Client: The target is the lipopolysaccharide export system protein LptA from Halomonas: MKAFVRTALFALAVPLSAAAQNSQAPVEVEADRLDLDQRAGTAVYSGNVDIRQGNMQLRGERVEIQRNEAGELSLITATGERAYLRNQLENEETPMEGWGRRVIYHVAERRVELIDQAELTQGGDQFNGGRLEYFIDREVVQARSDVSGSEPQRIRMTLQPAQ

The starting minibinder is: QYLKASIEIEPGSSPKARQIRRLLFQGRPRLIQLFFAKDDDDDDDDDEPIEVSLKFRSDMDDDEADKMIKKLEDELEKLEKKLAANQ

A model of the two together, with the target as the first chain:
Amino acid sequence: MKAFVRTALFALAVPLSAAAQNSQAPVEVEADRLDLDQRAGTAVYSGNVDIRQGNMQLRGERVEIQRNEAGELSLITATGERAYLRNQLENEETPMEGWGRRVIYHVAERRVELIDQAELTQGGDQFNGGRLEYFIDREVVQARSDVSGSEPQRIRMTLQPAQ
Amino acid sequence: QYLKASIEIEPGSSPKARQIRRLLFQGRPRLIQLFFAKDDDDDDDDDEPIEVSLKFRSDMDDDEADKMIKKLEDELEKLEKKLAANQ
């Protein structure tokens, strides 16, 4: 009757594998420290954090996980010099890879932000900026020139010609 | 009651340190399951936390580490029982 506590772990695994190809793969975490506060709704991994699920990987010096009042995963924030995100789609050519001093996954929106020295590569294409957005279910990259705590950077795109 | 935990494992390659990391961080770890469990109490004031604070040193021998792991498991079991009883 009370097995419902364990379904929350499955929900966490599904959002982390946002490509929907490997949502059932186990979540593996490497870290040196975990600080958890259930009332505040925060769990923080720190110390060379490496989180993997299937073809998705997230690395950083610190990864904070937040839940909403309903107990659902709402936000994952990775920080570092730089934090790193990788997602490999099953139809595969090359993985999507992203870097930023802050990488924020907004679970309900299925949206990733790469902030401060942000870089994203996909299929030979490269995007750089102070802030990049990637929408996982639409595979759309949006670059913004606005700054959240960093210097403005010009948006640069390098497109590899189709060969 | 609610959980407040701080667990640290000093960097190191000992077999015991690797075992502790697997226990705490891989698969479906009990700490994260408890983190997502709903607070049963509608009153959000002044409930005291169940605090768990553990540090696994790199020079810790197997007996010390086993005792700390058992302490952690006992505290988590108490919390799981309280959560089940309130539902």

Consultant: Every structure and binding outcome here is a computed prediction, not a measurement.

Client: Would Ala5Leu, Ser6Tyr, Ile32Thr and Ala37Asp together help or hurt the interaction?

Consultant: Hurt, the predictions say. Binder position 6 trades its hydrogen bond to target Asp35 for packing, and position 37 loses its backbone hydrogen bond to target Gln38. Binder Glu8 also loses its salt bridge to target Arg33. No single replacement can be blamed, and the starting design remains the reference.

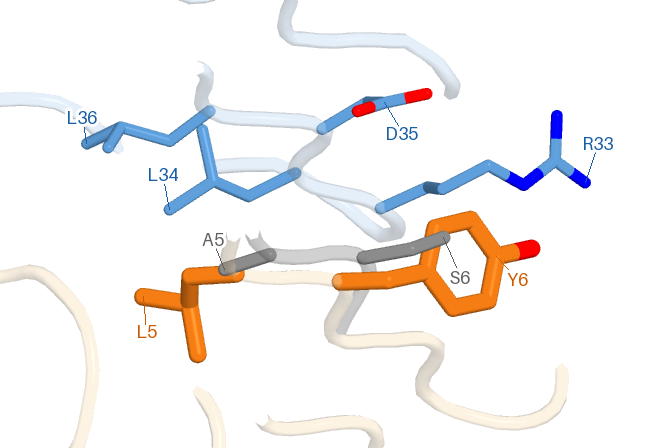
Ser6Tyr and Ala5Leu beside target Arg33 through Leu36, with old side chains gray, new ones orange and target residues blue. Here and below, any dashes link polar atoms that lie close in one sampled model; only those that persist from model to model count as bonds in the text.

Client: Do Ser6Asp and Phe35Lys make this a weaker binder?

Consultant: Yes, far weaker by prediction, with no reliable pose. Binder Phe35 normally rests against target Leu36, Gly41, Thr42, Ala43 and Arg67. Lysine would bring positive charge near that arginine, while binder Asp6 would face the like-charged target Asp35. Either could be responsible.

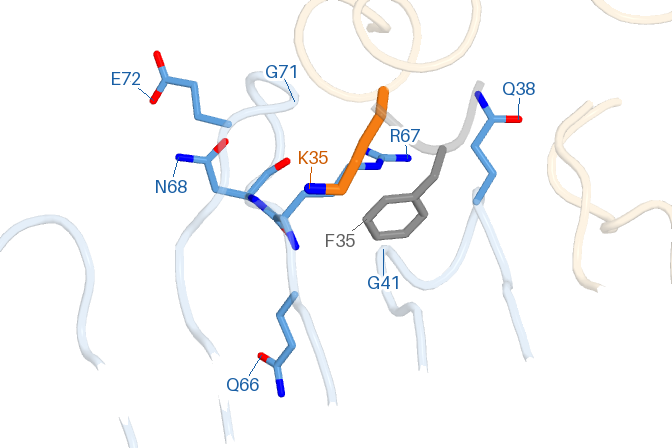
Phe35Lys, overlaid on the earlier pose, near target Gln38, Gly41 and Arg67.

Client: Would swapping the reference for Leu3Phe with Asp39Tyr improve our hit?

Consultant: Yes, a predicted improvement, and this becomes the reference. Binder Phe3 keeps leucine's strand pairing with target Gln38 and packing on target Leu36. The new loop tyrosine lies against target Gln38 and Arg39, and binder Lys4 gains a salt bridge to target Asp37. Both rings plausibly add contact surface.

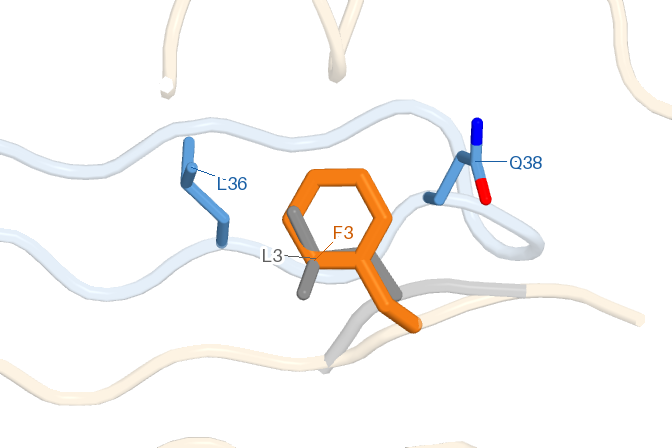
Leu3Phe beside target Leu36 and Gln38.

Client: Would Arg28Ala likely compromise the binder's hold?

Consultant: Yes, the predicted hold weakens, and the pose moves. Neither residue at this binder helix position touches the target consistently, so the contacts don't explain it.

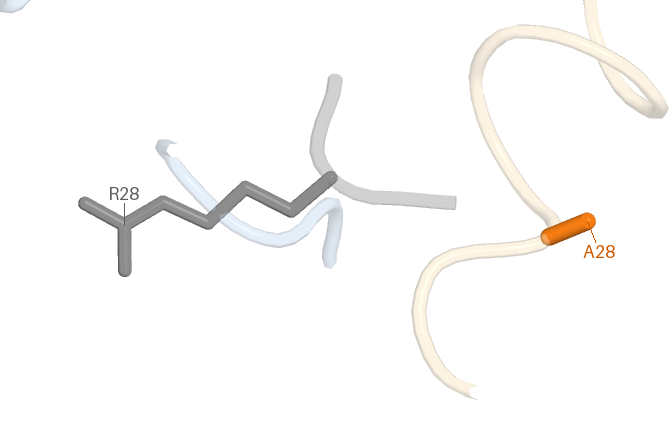
Arg28Ala, with the old binder overlaid on the new pose.

Client: Assess whether Ile7Leu, Phe25Ala, Pro29Lys and Ile32Met damage binding.

Consultant: They don't; predicted binding improves, and all carry forward. Binder Met32 packs against target Leu34, Leu36 and Ala43, where isoleucine only grazed the surface, perhaps because methionine reaches farther. Binder Lys29 and Arg28 gain hydrogen bonds to the backbone of target Val27 and Ala31, respectively. Binder Leu7 preserves the strand pairing, while Ala25 gives up most of phenylalanine's packing. The credit belongs to the combination.

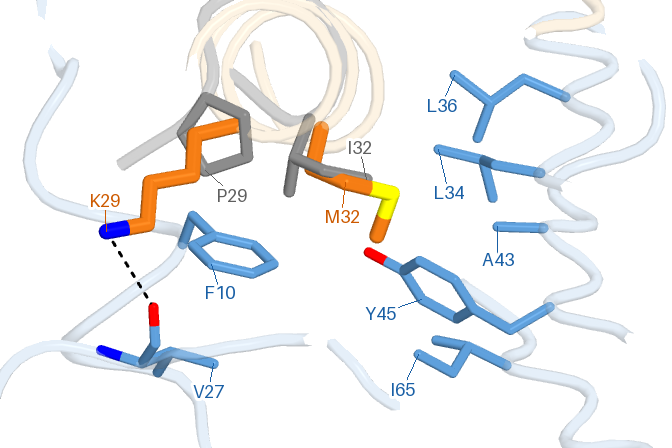
Ile32Met and Pro29Lys among target Val27, Leu34, Leu36, Ala43 and Tyr45.

Client: Would Tyr2Pro help or hurt?

Consultant: Hurt badly, in the prediction, leaving no dependable pose. Binder Tyr2 lies against target Gln38 and Arg39 just before the first strand. Proline removes the aromatic ring and constrains the backbone, and either might unsettle the pairing.

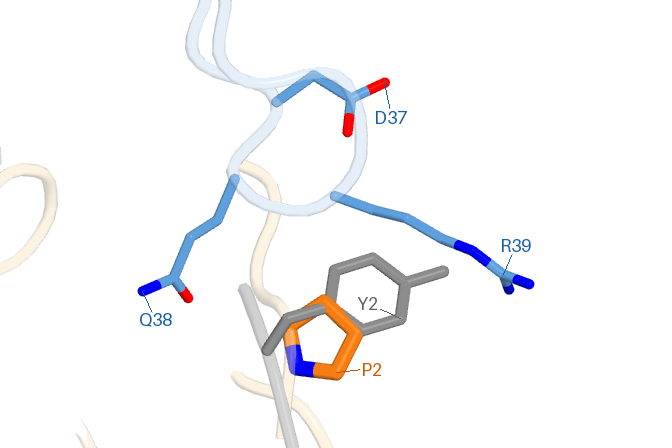
Tyr2Pro beside target Asp37, Gln38 and Arg39.

Client: Does Ser6Thr weaken the binder?

Consultant: Yes, it is predicted to be much weaker. Binder Ser6 now hydrogen-bonds to target Arg33 and Asp35. Threonine keeps the Asp35 bond but merely packs against Arg33, and the pose changes. Its extra methyl group may crowd this polar spot.

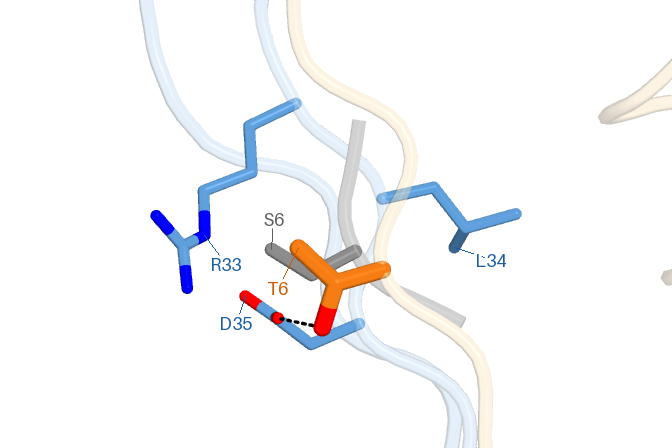
Ser6Thr beside target Arg33, Leu34 and Asp35.

Client: Would the variant with Phe3Leu and Ala5Leu be an improvement on the reference?

Consultant: No, a large predicted setback. Both strand positions keep their backbone bonds, but binder position 5 stops packing on target Leu36. The binder repositions, losing its Lys4 salt bridge to target Asp37 and its Ser6 bond to target Arg33.

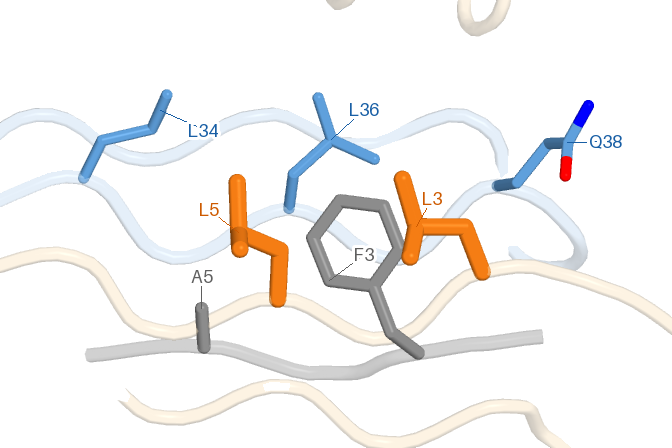
Phe3Leu and Ala5Leu near target Leu34, Leu36 and Gln38.

Client: Are Gln1Glu, Pro11Lys, Phe35Leu and Lys38Glu likely to compromise the hold?

Consultant: Yes, severely by prediction, with no trustworthy pose. Binder positions 1, 11 and 38 had little or no target contact. Losing the broad Phe35 ring, which spans target Leu36 to Arg67, is thus the leading suspect, though unproven.

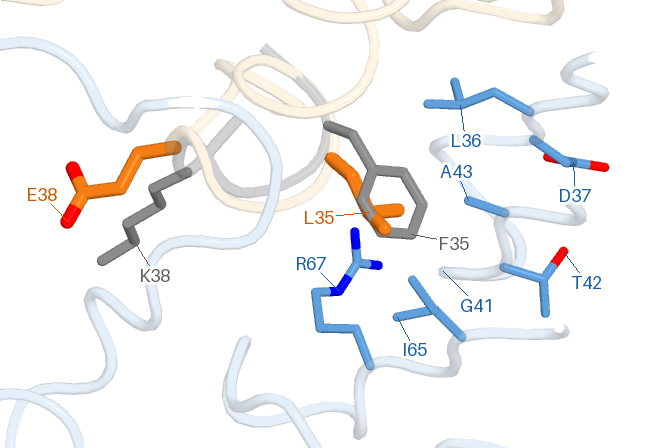
Phe35Leu and Lys38Glu with target Leu36, Gly41, Ala43 and Arg67.

Client: Assess whether Phe3Tyr with Glu8Ala damages binding.

Consultant: It does; predicted binding suffers greatly. Binder Ala8 cannot form glutamate's salt bridge with target Arg33. Binder Tyr3 keeps target Gln38 but leaves Leu36, as do binder Ala5 and Met32. The added hydroxyl may suit that greasy patch poorly, but the effects can't be separated.

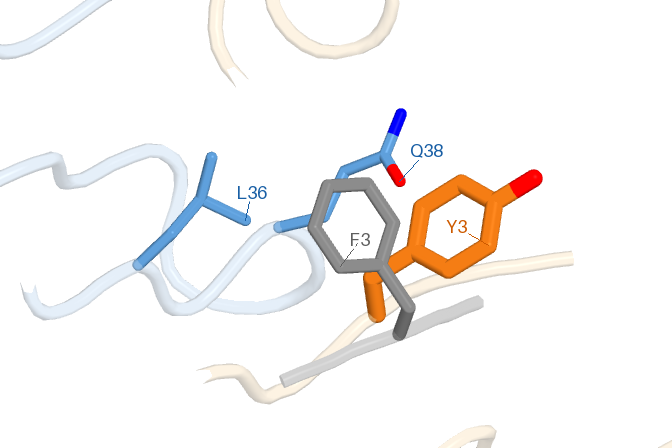
Phe3Tyr beside target Leu36 and Gln38.

Client: Would Lys4Arg help or hurt?

Consultant: Neither, really, as modelled. Both positive side chains pack against target Asp37 and form a salt bridge with it, so the charge seems to matter more than its shape. The reference keeps Lys4.

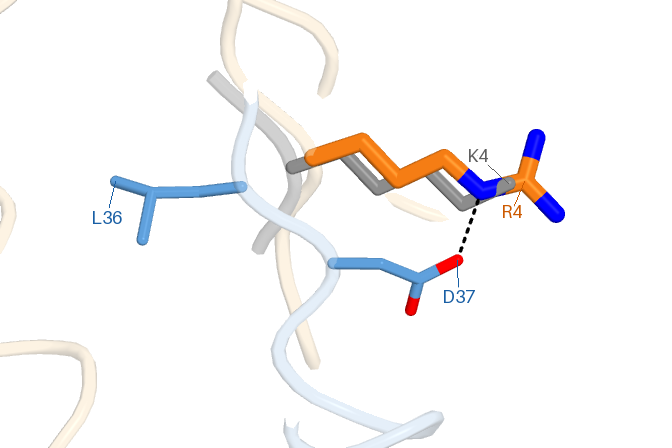
Lys4Arg beside target Leu36 and Asp37.

Client: Do Arg28Ile, Lys38Arg, Asp47Glu and Gln87Glu make a weaker binder?

Consultant: Yes, a much weaker one, as computed. In the reference, binder Arg28 hydrogen-bonds to the backbone of target Ala31 and Asp32. Isoleucine's side chain can only pack, here on target Leu9 and Leu34. The other replaced positions had little or no contact, so position 28 is the likeliest cause.

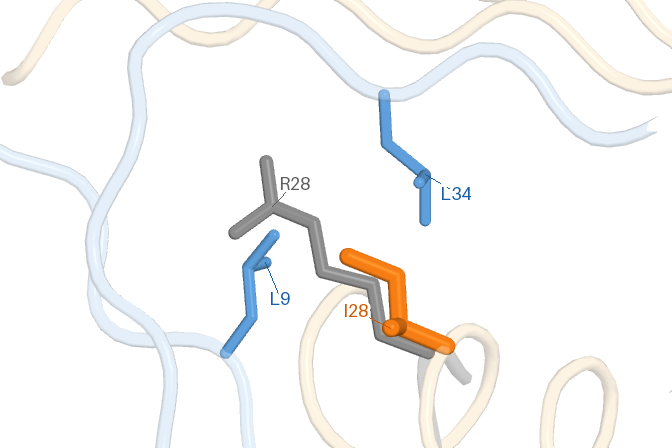
Arg28Ile near target Leu9 and Leu34, with the old binder overlaid on the new pose.

Client: Would switching to Tyr2Pro with Tyr39Glu improve our hit?

Consultant: No, a major predicted setback, without a credible pose. Both binder tyrosines packed on target Gln38. Tyr2Pro alone was already this disruptive, so the round says little about Tyr39Glu.

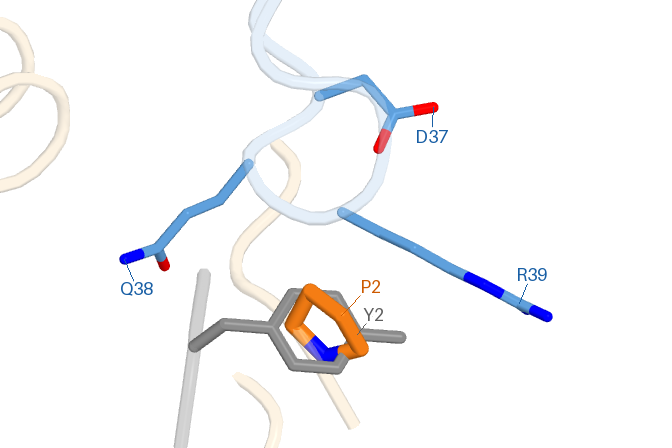
Tyr2Pro near target Asp37, Gln38 and Arg39.

Client: Would Phe3Leu alone likely compromise the hold?

Consultant: Yes, the modelled hold loosens greatly. Leucine retains the contacts with target Leu36 and Gln38, but binder Tyr2 comes away from target Gln38, and binder Lys4 from target Asp37. Phenylalanine thus seems to seat its neighbors, supporting a role in the earlier gain.

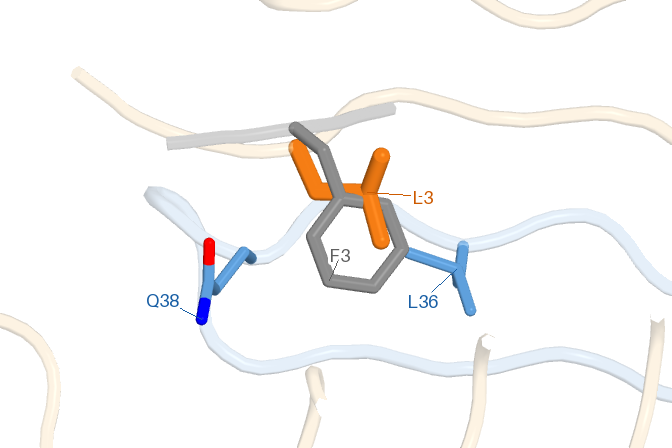
Phe3Leu beside target Leu36 and Gln38.

Client: Assess whether Leu7Arg with Lys29Gln damages binding.

Consultant: It does; predicted binding drops sharply, and no convincing pose emerges. Binder Leu7 pairs through its backbone with target Leu34, and a charged side chain may fit poorly beside that nonpolar residue. Binder Lys29's bond to the target Val27 backbone could also be at stake.

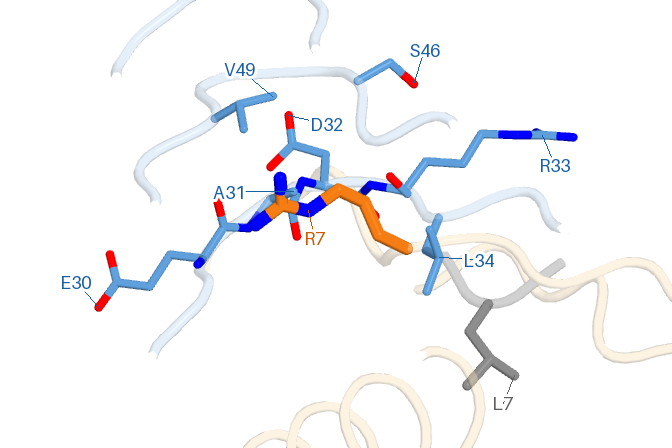
Leu7Arg, overlaid on the earlier pose, near target Ala31, Asp32, Arg33 and Leu34.

Client: Would Ser6Thr, Arg28Ala, Met32Ile and Tyr39Asp help or hurt?

Consultant: Hurt, and heavily, by prediction. The pose moves, and binder position 6 loses its bond to target Arg33, position 28 its bonds to the target backbone, position 32 its close packing, and position 39 its contact with target Gln38. Ser6Thr alone was very costly, so the others' shares are unclear.

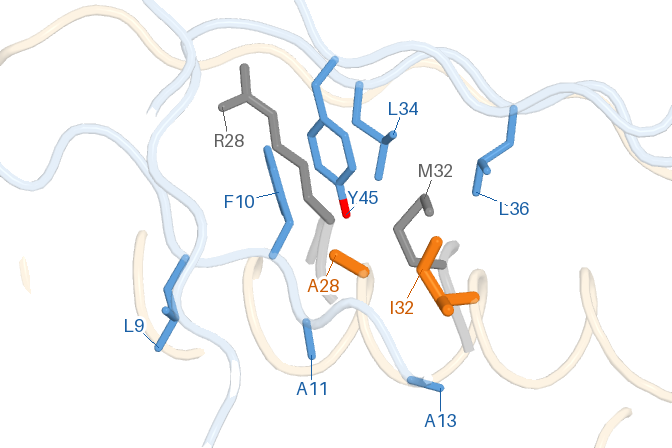
Met32Ile and Arg28Ala near target Phe10, Leu34, Leu36 and Tyr45.

Client: Does Ala5Leu by itself weaken the binder?

Consultant: Yes, predicted binding is far weaker. The backbone pairing with target Leu36 survives, but alanine's packing there disappears. The binder shifts, and its Met32 loses target Leu34 and Leu36. Leucine is probably too bulky here, consistent with both earlier rounds that included it.

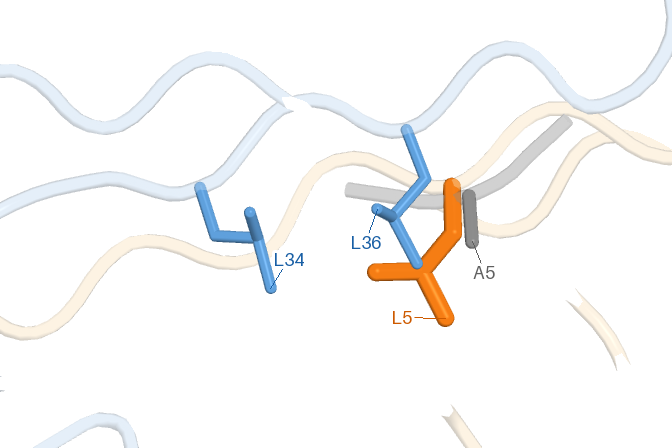
Ala5Leu near target Leu34 and Leu36, with the old binder overlaid on the new pose.

Client: Would swapping the reference for Ile9Met improve our hit?

Consultant: Yes, a predicted improvement, making this the reference. Binder Met9 keeps the backbone bond to target Asp32 but loses isoleucine's packing against it, so these contacts don't account for the gain.

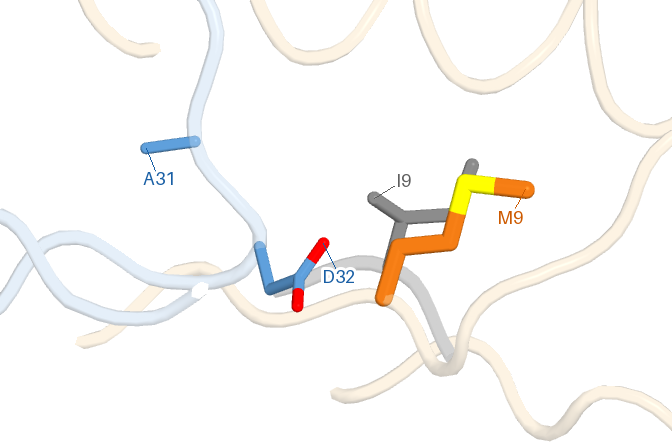
Ile9Met beside target Ala31 and Asp32.

Client: Which design is best overall?

Consultant: That one, predicted to bind far better than the start, with a confidently modelled interface. It carries Leu3Phe, Ile7Leu, Ile9Met, Phe25Ala, Pro29Lys, Ile32Met and Asp39Tyr: QYFKASLEMEPGSSPKARQIRRLLAQGRKRLMQLFFAKYDDDDDDDDEPIEVSLKFRSDMDDDEADKMIKKLEDELEKLEKKLAANQ

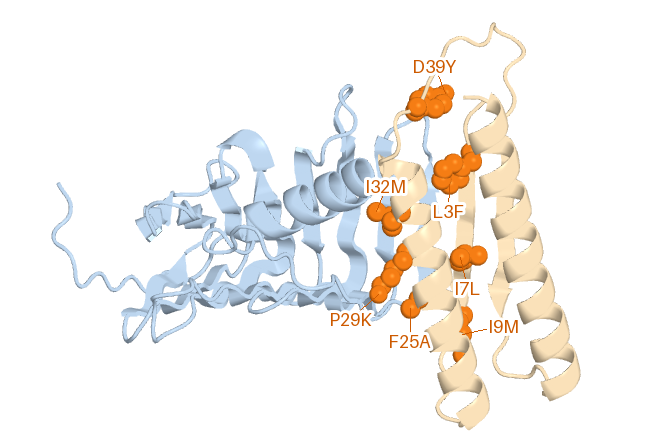
The final complex, with the target pale blue, the binder pale orange and side chains changed from the start as orange spheres.

Client: What does this target want from a binder?

Consultant: The predictions favor a strand, binder positions 3 to 9, paired along target Asp32 to Gln38. On its nonpolar side they favor Phe3 and a small Ala5 against target Leu36, with Leu7 and Met9 farther along. On its polar side they favor lysine or arginine at 4 for target Asp37, Ser6 for target Arg33 and Asp35, and Glu8 for target Arg33.

From the binder's helix, the favored design has Arg28 bonding to the target backbone, and Met32 and Phe35 covering the patch around target Leu36 and Ala43. Binder Tyr2 and Tyr39 lie against target Gln38.

Single replacements argue against Tyr2Pro, Phe3Leu, Ala5Leu, Ser6Thr and Arg28Ala. Introducing charge at binder position 7, removing it at 8 or replacing Phe35 also looks risky, though that evidence comes only from combinations.